User: The site I am looking at on a bacterial EndoU nuclease domain-containing protein from Eubacteriales mixes a tryptophan and several leucines with loops rich in glycine, amides and charges. How can a nanobody cover the greasy parts without stranding polar groups away from water?

Target: MGSAKGAAEAGKLKSIGNGAWQSTEGLIYEQGSKQGNRVLHVLEHTSPDPSKPLHTVFNAGKDKVLGLVDEAWSMRGSVTSTLQKNGNQVLDIPMGKVIGTNGEATIRIVVENGTSKIVTSFPVK

Starting nanobody: QVQLVESGGGLVQAGGSLRLSCAASGFTSSNRINYWYRQAPGKEREWVAAIMDFLGIREYADSVKGRFTISRDNAKNTVYLQMNSLKPEDTAVYYCYVEYKGRYWGQGTQVTVSA

In silico complex, binder last:
């Protein structure tokens, strides 16, 4: 039985040095090559961006979204990943509930091929 | 334009305390990650502490756990490093570092801990 304490620790980040952070379920958030940490990239999906027509928004706030992404990551064994041309892997994890502002119920997580190093995450239909 | 200004360094005897400040300006959002790094002469720059203000997370290098505390004052847009029980091996230039939409370093403040 998952305790309330165990659930409260989902998505909690620990520093692993050199600006890298690791979640409870093992996602690694590193600095991007030209931008800040990948945490900040995921946080962009907690606010609308009208300049980007394909931009989706989690209906969780910035204080909850990393926990939601980590919950999705914990279920990654239930899906098949897709390899992008740039070498990244995409996992589309159905959440069984609405998690995006346009009714999305699936979380996309993009990782570097063969790793747990997150590139980004956002809602998809 | 983003600016980071460190202050509070100085000379202190072993066992003493100092509080470093990192005053920030030019940021348009509170979604940023604040770090302290330090670099002793002849050594590589090393991470000391970090805070993600939007999550309330504070993390420390093992060498400073229990002695150093990172904190934030949002009204002053300032991050602090409280350094207690200082040791000669804490002698270094201490740097404020911020991840935002880019990477920003302060110019550093010298901390010297005498035996």
């Amino acid at each position: 039985m998952g305790s309330a304490k165990g659930a409260a620790e989902a998505g909690k980040l620990k520093s692993i040095g050199n600006g890298a952070w690791q979640s409870t379920e093992g996602l690694i958030y590193e600095q991007g090559s030209k931008q800040g940490n990948r945490v900040l990239h995921v946080l962009e999906h907690t606010s609308p961006d009208p300049s980007k027509p394909l931009h989706t928004v989690f209906n969780a706030g910035k204080d909850k979204v990393l926990g939601l992404v980590d919950e999705a990551w914990s279920m990654r064994g239930s899906v098949t990943s897709t390899l992008q041309k740039n070498g990244n892997q995409v996992l589309d994890i159905p959440m069984g509930k609405v998690i995006g502002t346009n009714g999305e119920a699936t979380i996309r997580i993009v990782v570097e091929n063969g790793t747990s190093k997150i590139v980004t995450s956002f809602p998809v239909k | 334009q983003v600016q980071l200004v460190e202050s509070g360094g100085g000379l202190v005897q072993a066992g003493g305390s100092l509080r470093l400040s990192c005053a920030a300006s030019g940021f348009t959002s509170s979604n940023r990650i604040n770090y302290w790094y330090r670099q002793a002469p002849g050594k590589e720059r090393e991470w000391v502490a970090a805070i993600m203000d939007f999550l309330g997370i504070r993390e420390y290098a093992d060498s400073v756990k229990g002695r150093f505390t990172i904190s934030r004052d949002n009204a002053k847009n300032t991050v602090y490093l409280q350094m207690n029980s200082l040791k000669p091996e804490d002698t270094a230039v201490y740097y404020c570092y911020v991840e935002y939409k880019g990477r920003y370093w302060g110019q550093g403040t010298q901390v010297t801990v005498s035996a």

Reply: It has to match the shape of the nonpolar surface while replacing the hydrogen bonds that buried polar groups lose. Every structure and outcome here is computed, with nothing measured. Numbering runs sequentially along each chain and follows no antibody scheme.

User: Binder Leu55, in CDR2, only grazes target Lys62, Asp63 and Leu66. What does L55F do as a first step?

Reply: It is predicted to destabilize the complex. The ring presses against all those residues and target Leu43, so added contact alone is no gain. It may be too bulky for this spot.

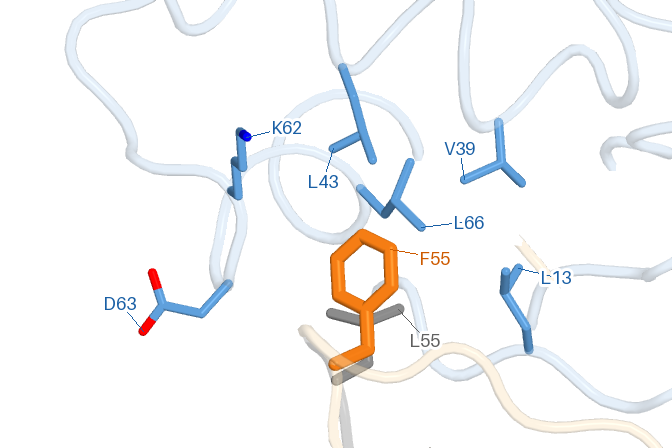
L55F, with the old side chain gray, the new one orange and target residues blue, including Leu43, Lys62, Asp63 and Leu66. Here and below, any dashes link polar atoms that lie close in one sampled model; a bond that most other predictions lack is treated as absent in the text.

User: What if that loosely placed leucine turns polar, with L55Q?

Reply: The variant scores about level with the start. Gln55 rests on target Leu66, while binder Arg103 leaves target Gln31. Position 55 apparently need not be hydrophobic.

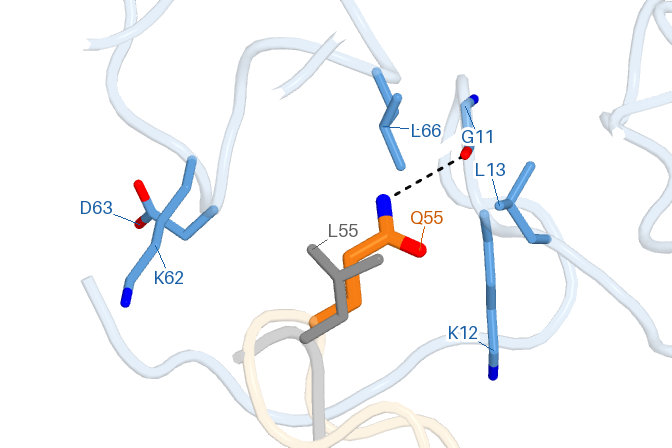
L55Q beside target Lys62, Asp63 and Leu66.

User: And L55I, which moves the same leucine's branch point?

Reply: That is predicted to be harmless but no improvement, so leucine stays. Ile55 contacts target Asp63, and its similar size probably makes it easy to accommodate.

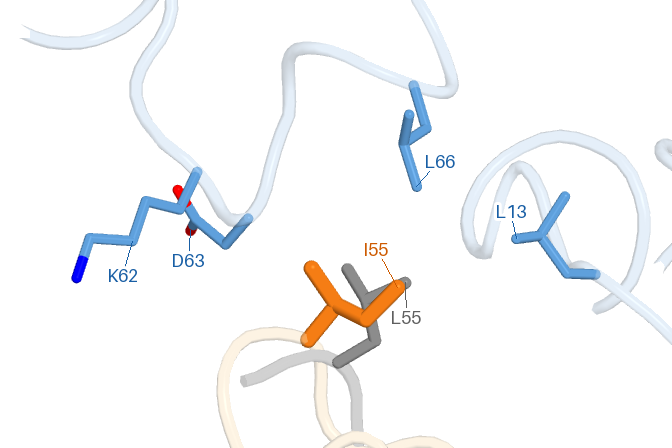
L55I near target Leu13, Lys62, Asp63 and Leu66.

User: Binder Ile57, also in CDR2, brushes Leu13 and Trp21 on the target's strands. How does I57P fare?

Reply: It comes out behind in the prediction. The nanobody shifts, leaving Pro57 faintly touching target Lys62 and Leu66. Among other changes, binder Asp53 gains a salt bridge to Lys62, while binder Asn31 loses its hydrogen bond to it. Proline's constrained backbone may reshape the loop.

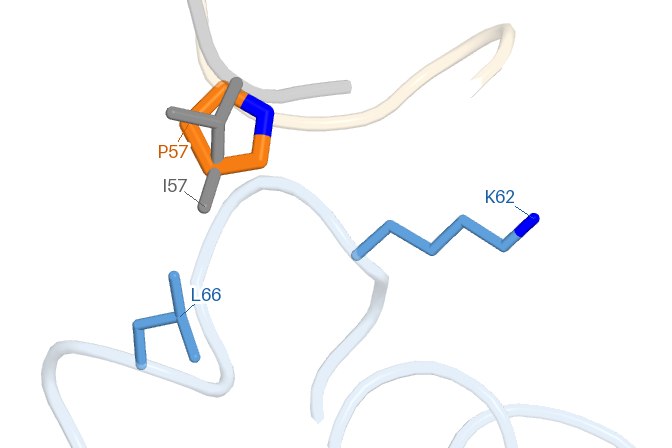
I57P near target Lys62 and Leu66, with the old binder laid onto the new pose.

User: In the binder's CDR3, Glu99 hydrogen-bonds to target Gln31, and both it and Arg103 lie against that residue. What about E99T/R103H?

Reply: The pair is predicted to stabilize the complex and becomes the best design so far. Thr99 meets target Gly36, while His103 contacts target Gln31 and Gly36 and hydrogen-bonds to the Gly32 backbone. Binder Tyr35 also gains a bond to the backbone of target Gly19. Shorter side chains may let the target loop approach, though neither mutation can be credited alone.

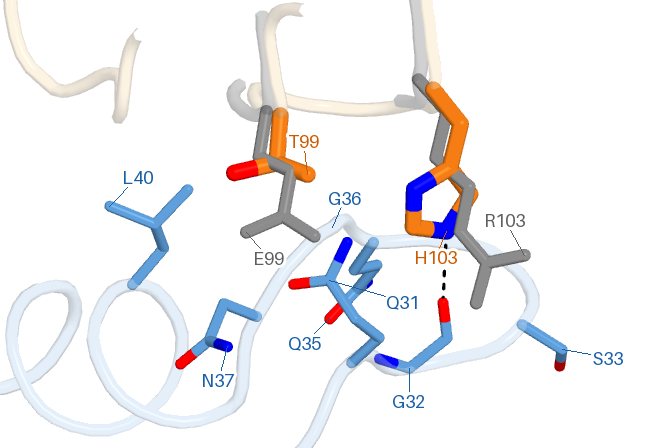
E99T/R103H beside target Gln31, Gly32 and Gly36.

User: Building on that, binder Tyr97 in CDR3 also hydrogen-bonds to target Gln31. What happens with Y97Q?

Reply: This step scores above the best design so far and is carried forward. Gln97 keeps the bond, binder Tyr35 now bonds to Gln31 too, and binder Ile33 reaches target Leu40, although CDR2 gives up contacts with target Val39 and Asp63. The slimmer amide probably does the same polar job while letting its neighbours settle.

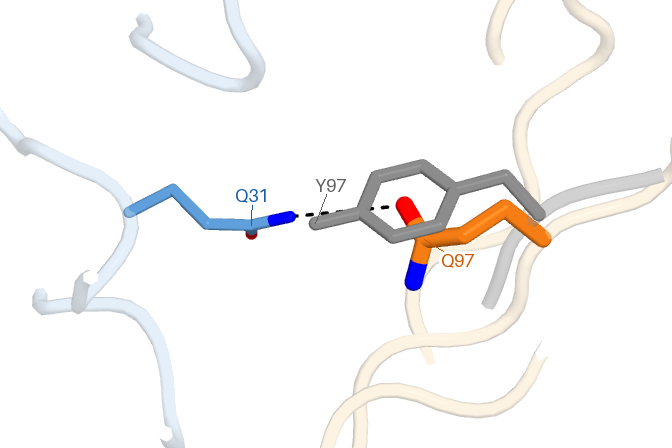
Y97Q with target Gln31.

User: Binder Ile33, in CDR1, now sits against target Trp21, Asn37 and Leu40. What does I33V do?

Reply: It is predicted to be very harmful. Of those partners, valine retains only Leu40, and hydrogen bonds to the backbones of target Ser15 and Gly36 disappear elsewhere. Isoleucine's extra carbon seems necessary to span this space.

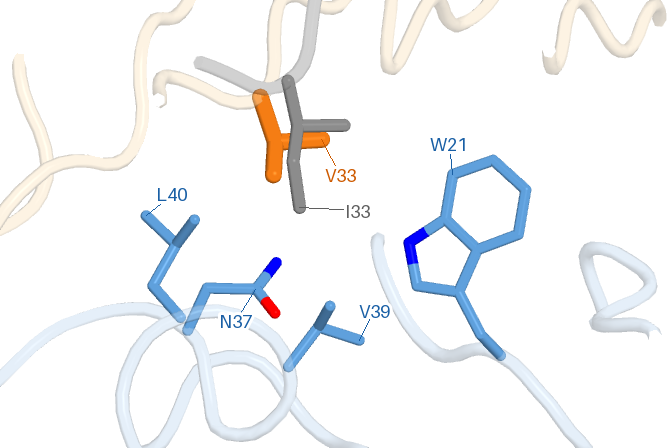
I33V among target Trp21, Asn37, Val39 and Leu40.

User: Binder Glu59, in CDR2, lies along target Lys14, Ser15 and Trp21 and hydrogen-bonds to the Ser15 backbone. How about E59L?

Reply: It falls far behind in the prediction, and the nanobody can no longer be placed reliably. There are no new contacts to interpret, but leucine's side chain cannot form that hydrogen bond, which may contribute.

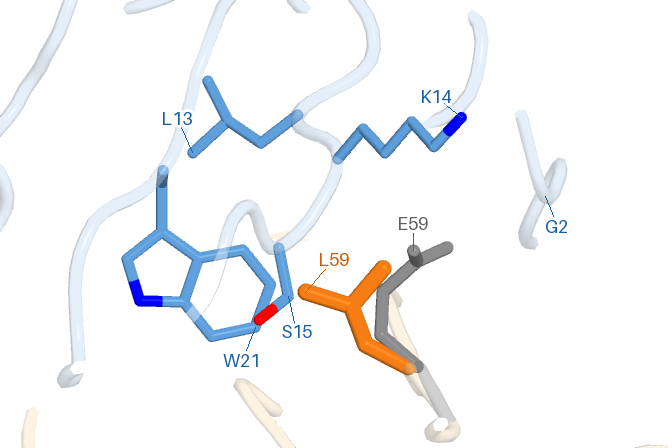
E59L laid onto the earlier design's pose, near target Lys14, Ser15 and Trp21.

User: Binder Thr99 by now touches target Gln31 and Gly36, with a hydrogen bond to Gln31. What does T99F give?

Reply: A large predicted destabilization, with no trustworthy arrangement of the two proteins. Phenylalanine removes the hydroxyl and probably demands more room than the target loop allows.

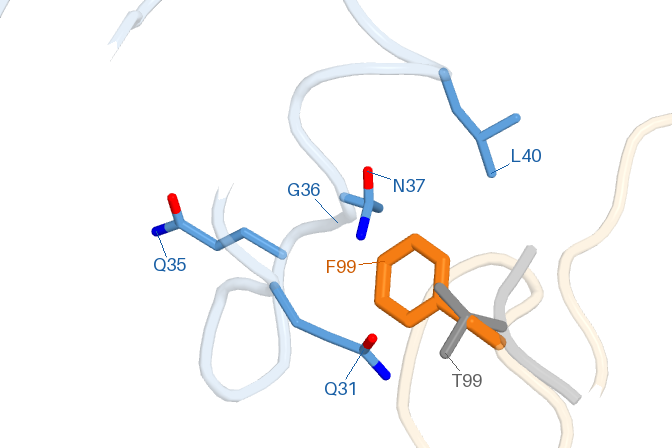
T99F near target Gln31, Gly36 and Asn37.

User: Binder Tyr35, in CDR1, hydrogen-bonds to target Trp21, Gln31 and the Gly19 backbone. Binder Lys101, in CDR3, pairs backbone to backbone with target Gly36. What about Y35T/K101T?

Reply: Together they score far below the best design so far. Thr35 has no lasting partner, Thr101 just skims target Lys34, and binder His103 loses target Lys34 and Gln35. Losing tyrosine's reach is a plausible cause, but this step cannot separate the mutations.

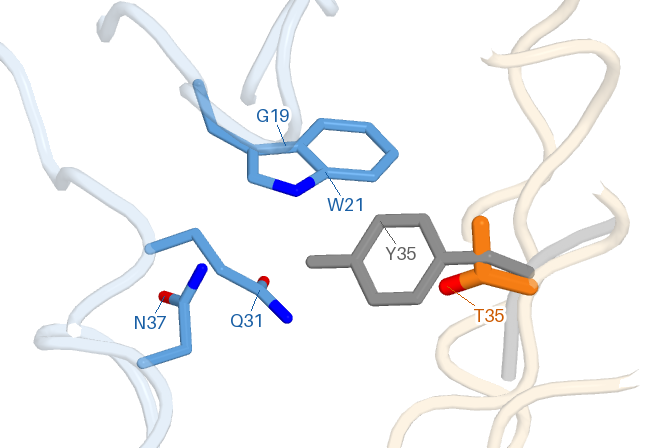
Y35T with target Gly19, Trp21, Gln31 and Asn37.

User: Binder Tyr100, in CDR3, makes only glancing contact with target Gly36 and Leu40. How does Y100D do?

Reply: It is predicted to be helpful and joins the best design so far. Asp100 is just as lightly engaged, near target Gly36, Asn37 and Leu40, so the contacts do not explain the gain. Perhaps a small charged group suits this position better than an underused ring.

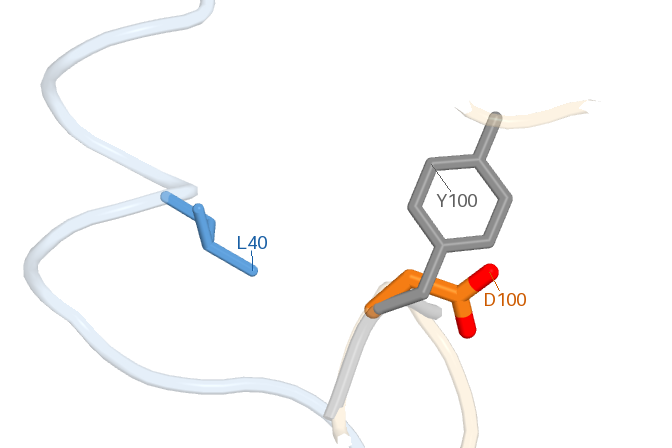
Y100D near target Leu40.

User: In that design, binder Leu55 grazes target Val39, Lys62, Asp63 and Leu66, while binder Ile57 nestles against target Leu13 and Trp21. What does L55I/I57F do?

Reply: It comes out behind in the prediction. Ile55 contacts target Lys62 and Asp63, and Phe57 keeps Leu13 and Trp21, but binder Glu59 loses target Lys14 and Ser15, including the backbone bond. The larger ring may displace its neighbour.

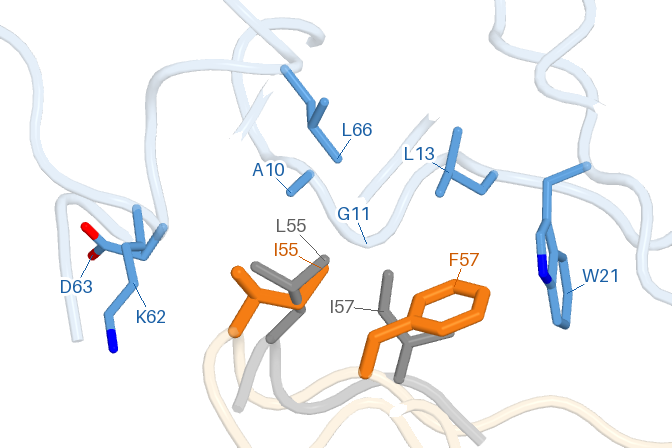
L55I/I57F with target Leu13, Trp21, Lys62 and Asp63.

User: And I57F alone, starting from those same contacts with target Leu13 and Trp21?

Reply: It is predicted to destabilize the complex greatly. Phe57 lies against target Lys12 and Leu13, away from Trp21. Binder Glu59 again loses its bond to target Ser15, and binder Tyr35 its bond to target Gln31. The ring seems a poor fit, and Ile55 may have softened its effect.

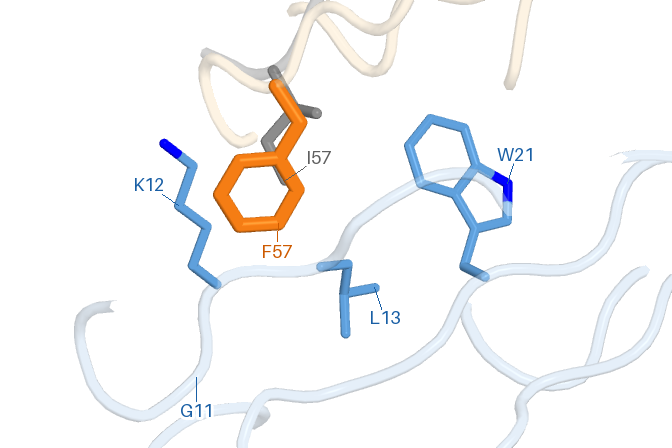
I57F beside target Lys12, Leu13 and Trp21.

User: Back to binder Ile33, between target Trp21, Asn37 and Leu40. What about I33H?

Reply: That scores far below the best design so far and yields no dependable binding geometry. A flat, polar ring is probably a poor substitute here. Taken with valine, it suggests that both size and nonpolar shape matter.

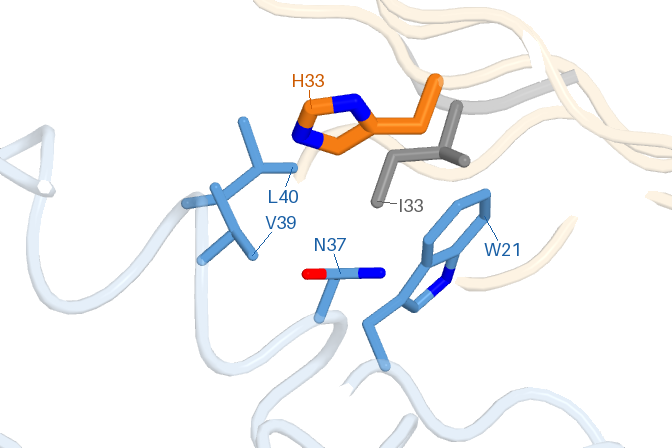
I33H among target Trp21, Asn37, Val39 and Leu40.

User: E59G removes the binder side chain that runs along target Lys14, Ser15 and Trp21. What follows?

Reply: It is predicted to be harmful, though less so than leucine. Gly59 keeps only a faint contact with target Ser15. Both replacements lack the carboxylate, supporting a role for its hydrogen bond.

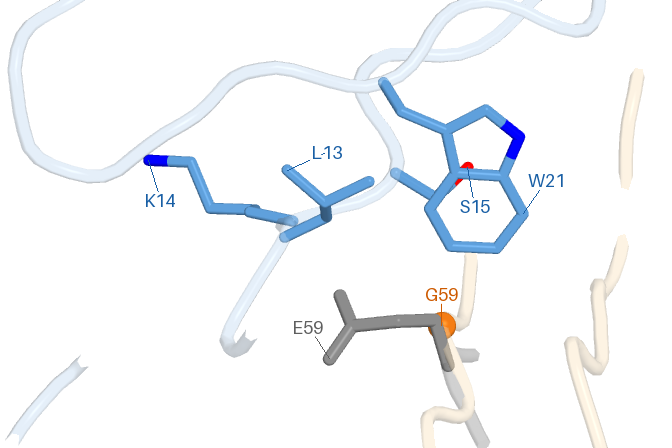
E59G near target Lys14, Ser15 and Trp21.

User: What if binder Tyr35, with its bonds to target Gly19, Trp21 and Gln31, changes by itself, as Y35L?

Reply: The variant lands far behind in the prediction. Leu35 hardly reaches target Gly19, and binder Glu59 loses its bond to target Ser15. Hydrophobicity alone apparently cannot replace a long ring tipped with a hydroxyl.

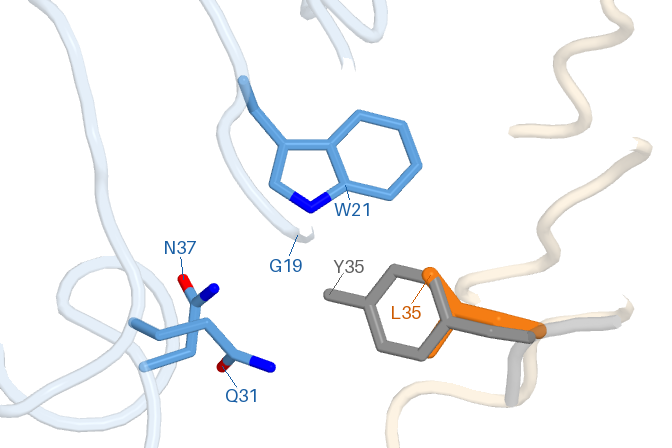
Y35L with target Gly19, Trp21 and Gln31.

User: Binder Phe54, in CDR2, leans on the target's helical Leu40 and Leu43. How does F54W compare?

Reply: It scores about the same, so phenylalanine stays. Trp54 keeps both leucines and adds target Lys62, while binder Tyr35 loses target Gln31. There seems to be room for a larger ring, with gains and losses perhaps cancelling.

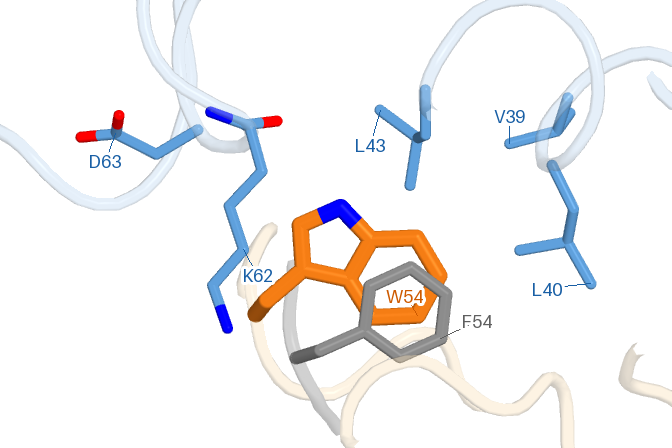
F54W beside target Leu40, Leu43 and Lys62.

User: Binder Ser29, in CDR1, has no consistent target partner, while binder Ile57 still meets target Leu13 and Trp21. What does S29D/I57F do?

Reply: The pair is predicted to be very harmful. Asp29 finds no partner either, Phe57 moves to target Lys12 and Leu13, and binder Tyr35 and Glu59 lose their bonds to target Gln31 and Ser15, respectively. This resembles I57F alone, making the ring the likelier cause.

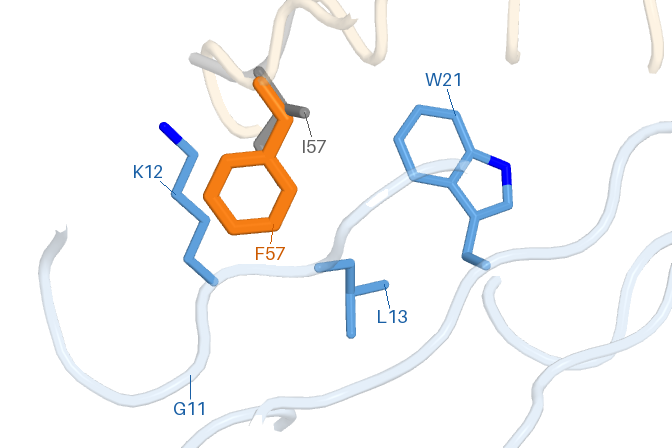
I57F with target Gly11, Lys12, Leu13 and Trp21.

User: Which design is best overall?

Reply: The one carrying Y97Q/E99T/Y100D/R103H, all in CDR3. It scores far above the start, and its interface is predicted with confidence.

Final nanobody: QVQLVESGGGLVQAGGSLRLSCAASGFTSSNRINYWYRQAPGKEREWVAAIMDFLGIREYADSVKGRFTISRDNAKNTVYLQMNSLKPEDTAVYYCQVTDKGHYWGQGTQVTVSA

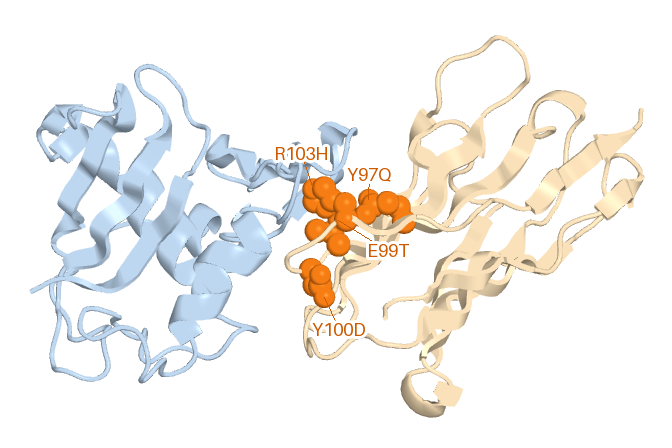
The whole final complex, with the target pale blue, the binder pale orange and side chains that differ from the start as orange spheres.

User: So what does this target want from a binder?

Reply: The predictions favor closely fitted nonpolar side chains around target Trp21, supplied by binder Ile33, Ala50, Met52 and Ile57, plus an aromatic ring at binder position 54 against target Leu40 and Leu43. Around these they favor hydrogen bonds, often to the target's backbone: binder Tyr35 links target Gly19, Trp21 and Gln31, and binder Glu59 holds target Ser15.

For the target loop from Gln31 to Gly36, they favor the compact polar set of binder Gln97, Thr99 and His103, with aspartate preferred over tyrosine at the lightly engaged position 100. Binder position 55 tolerates medium-sized side chains, polar or not. The predictions argue against phenylalanine at binder positions 55, 57 or 99, proline at 57, a smaller or polar residue at 33, and stripping the hydrogen-bonding groups from Tyr35 or Glu59.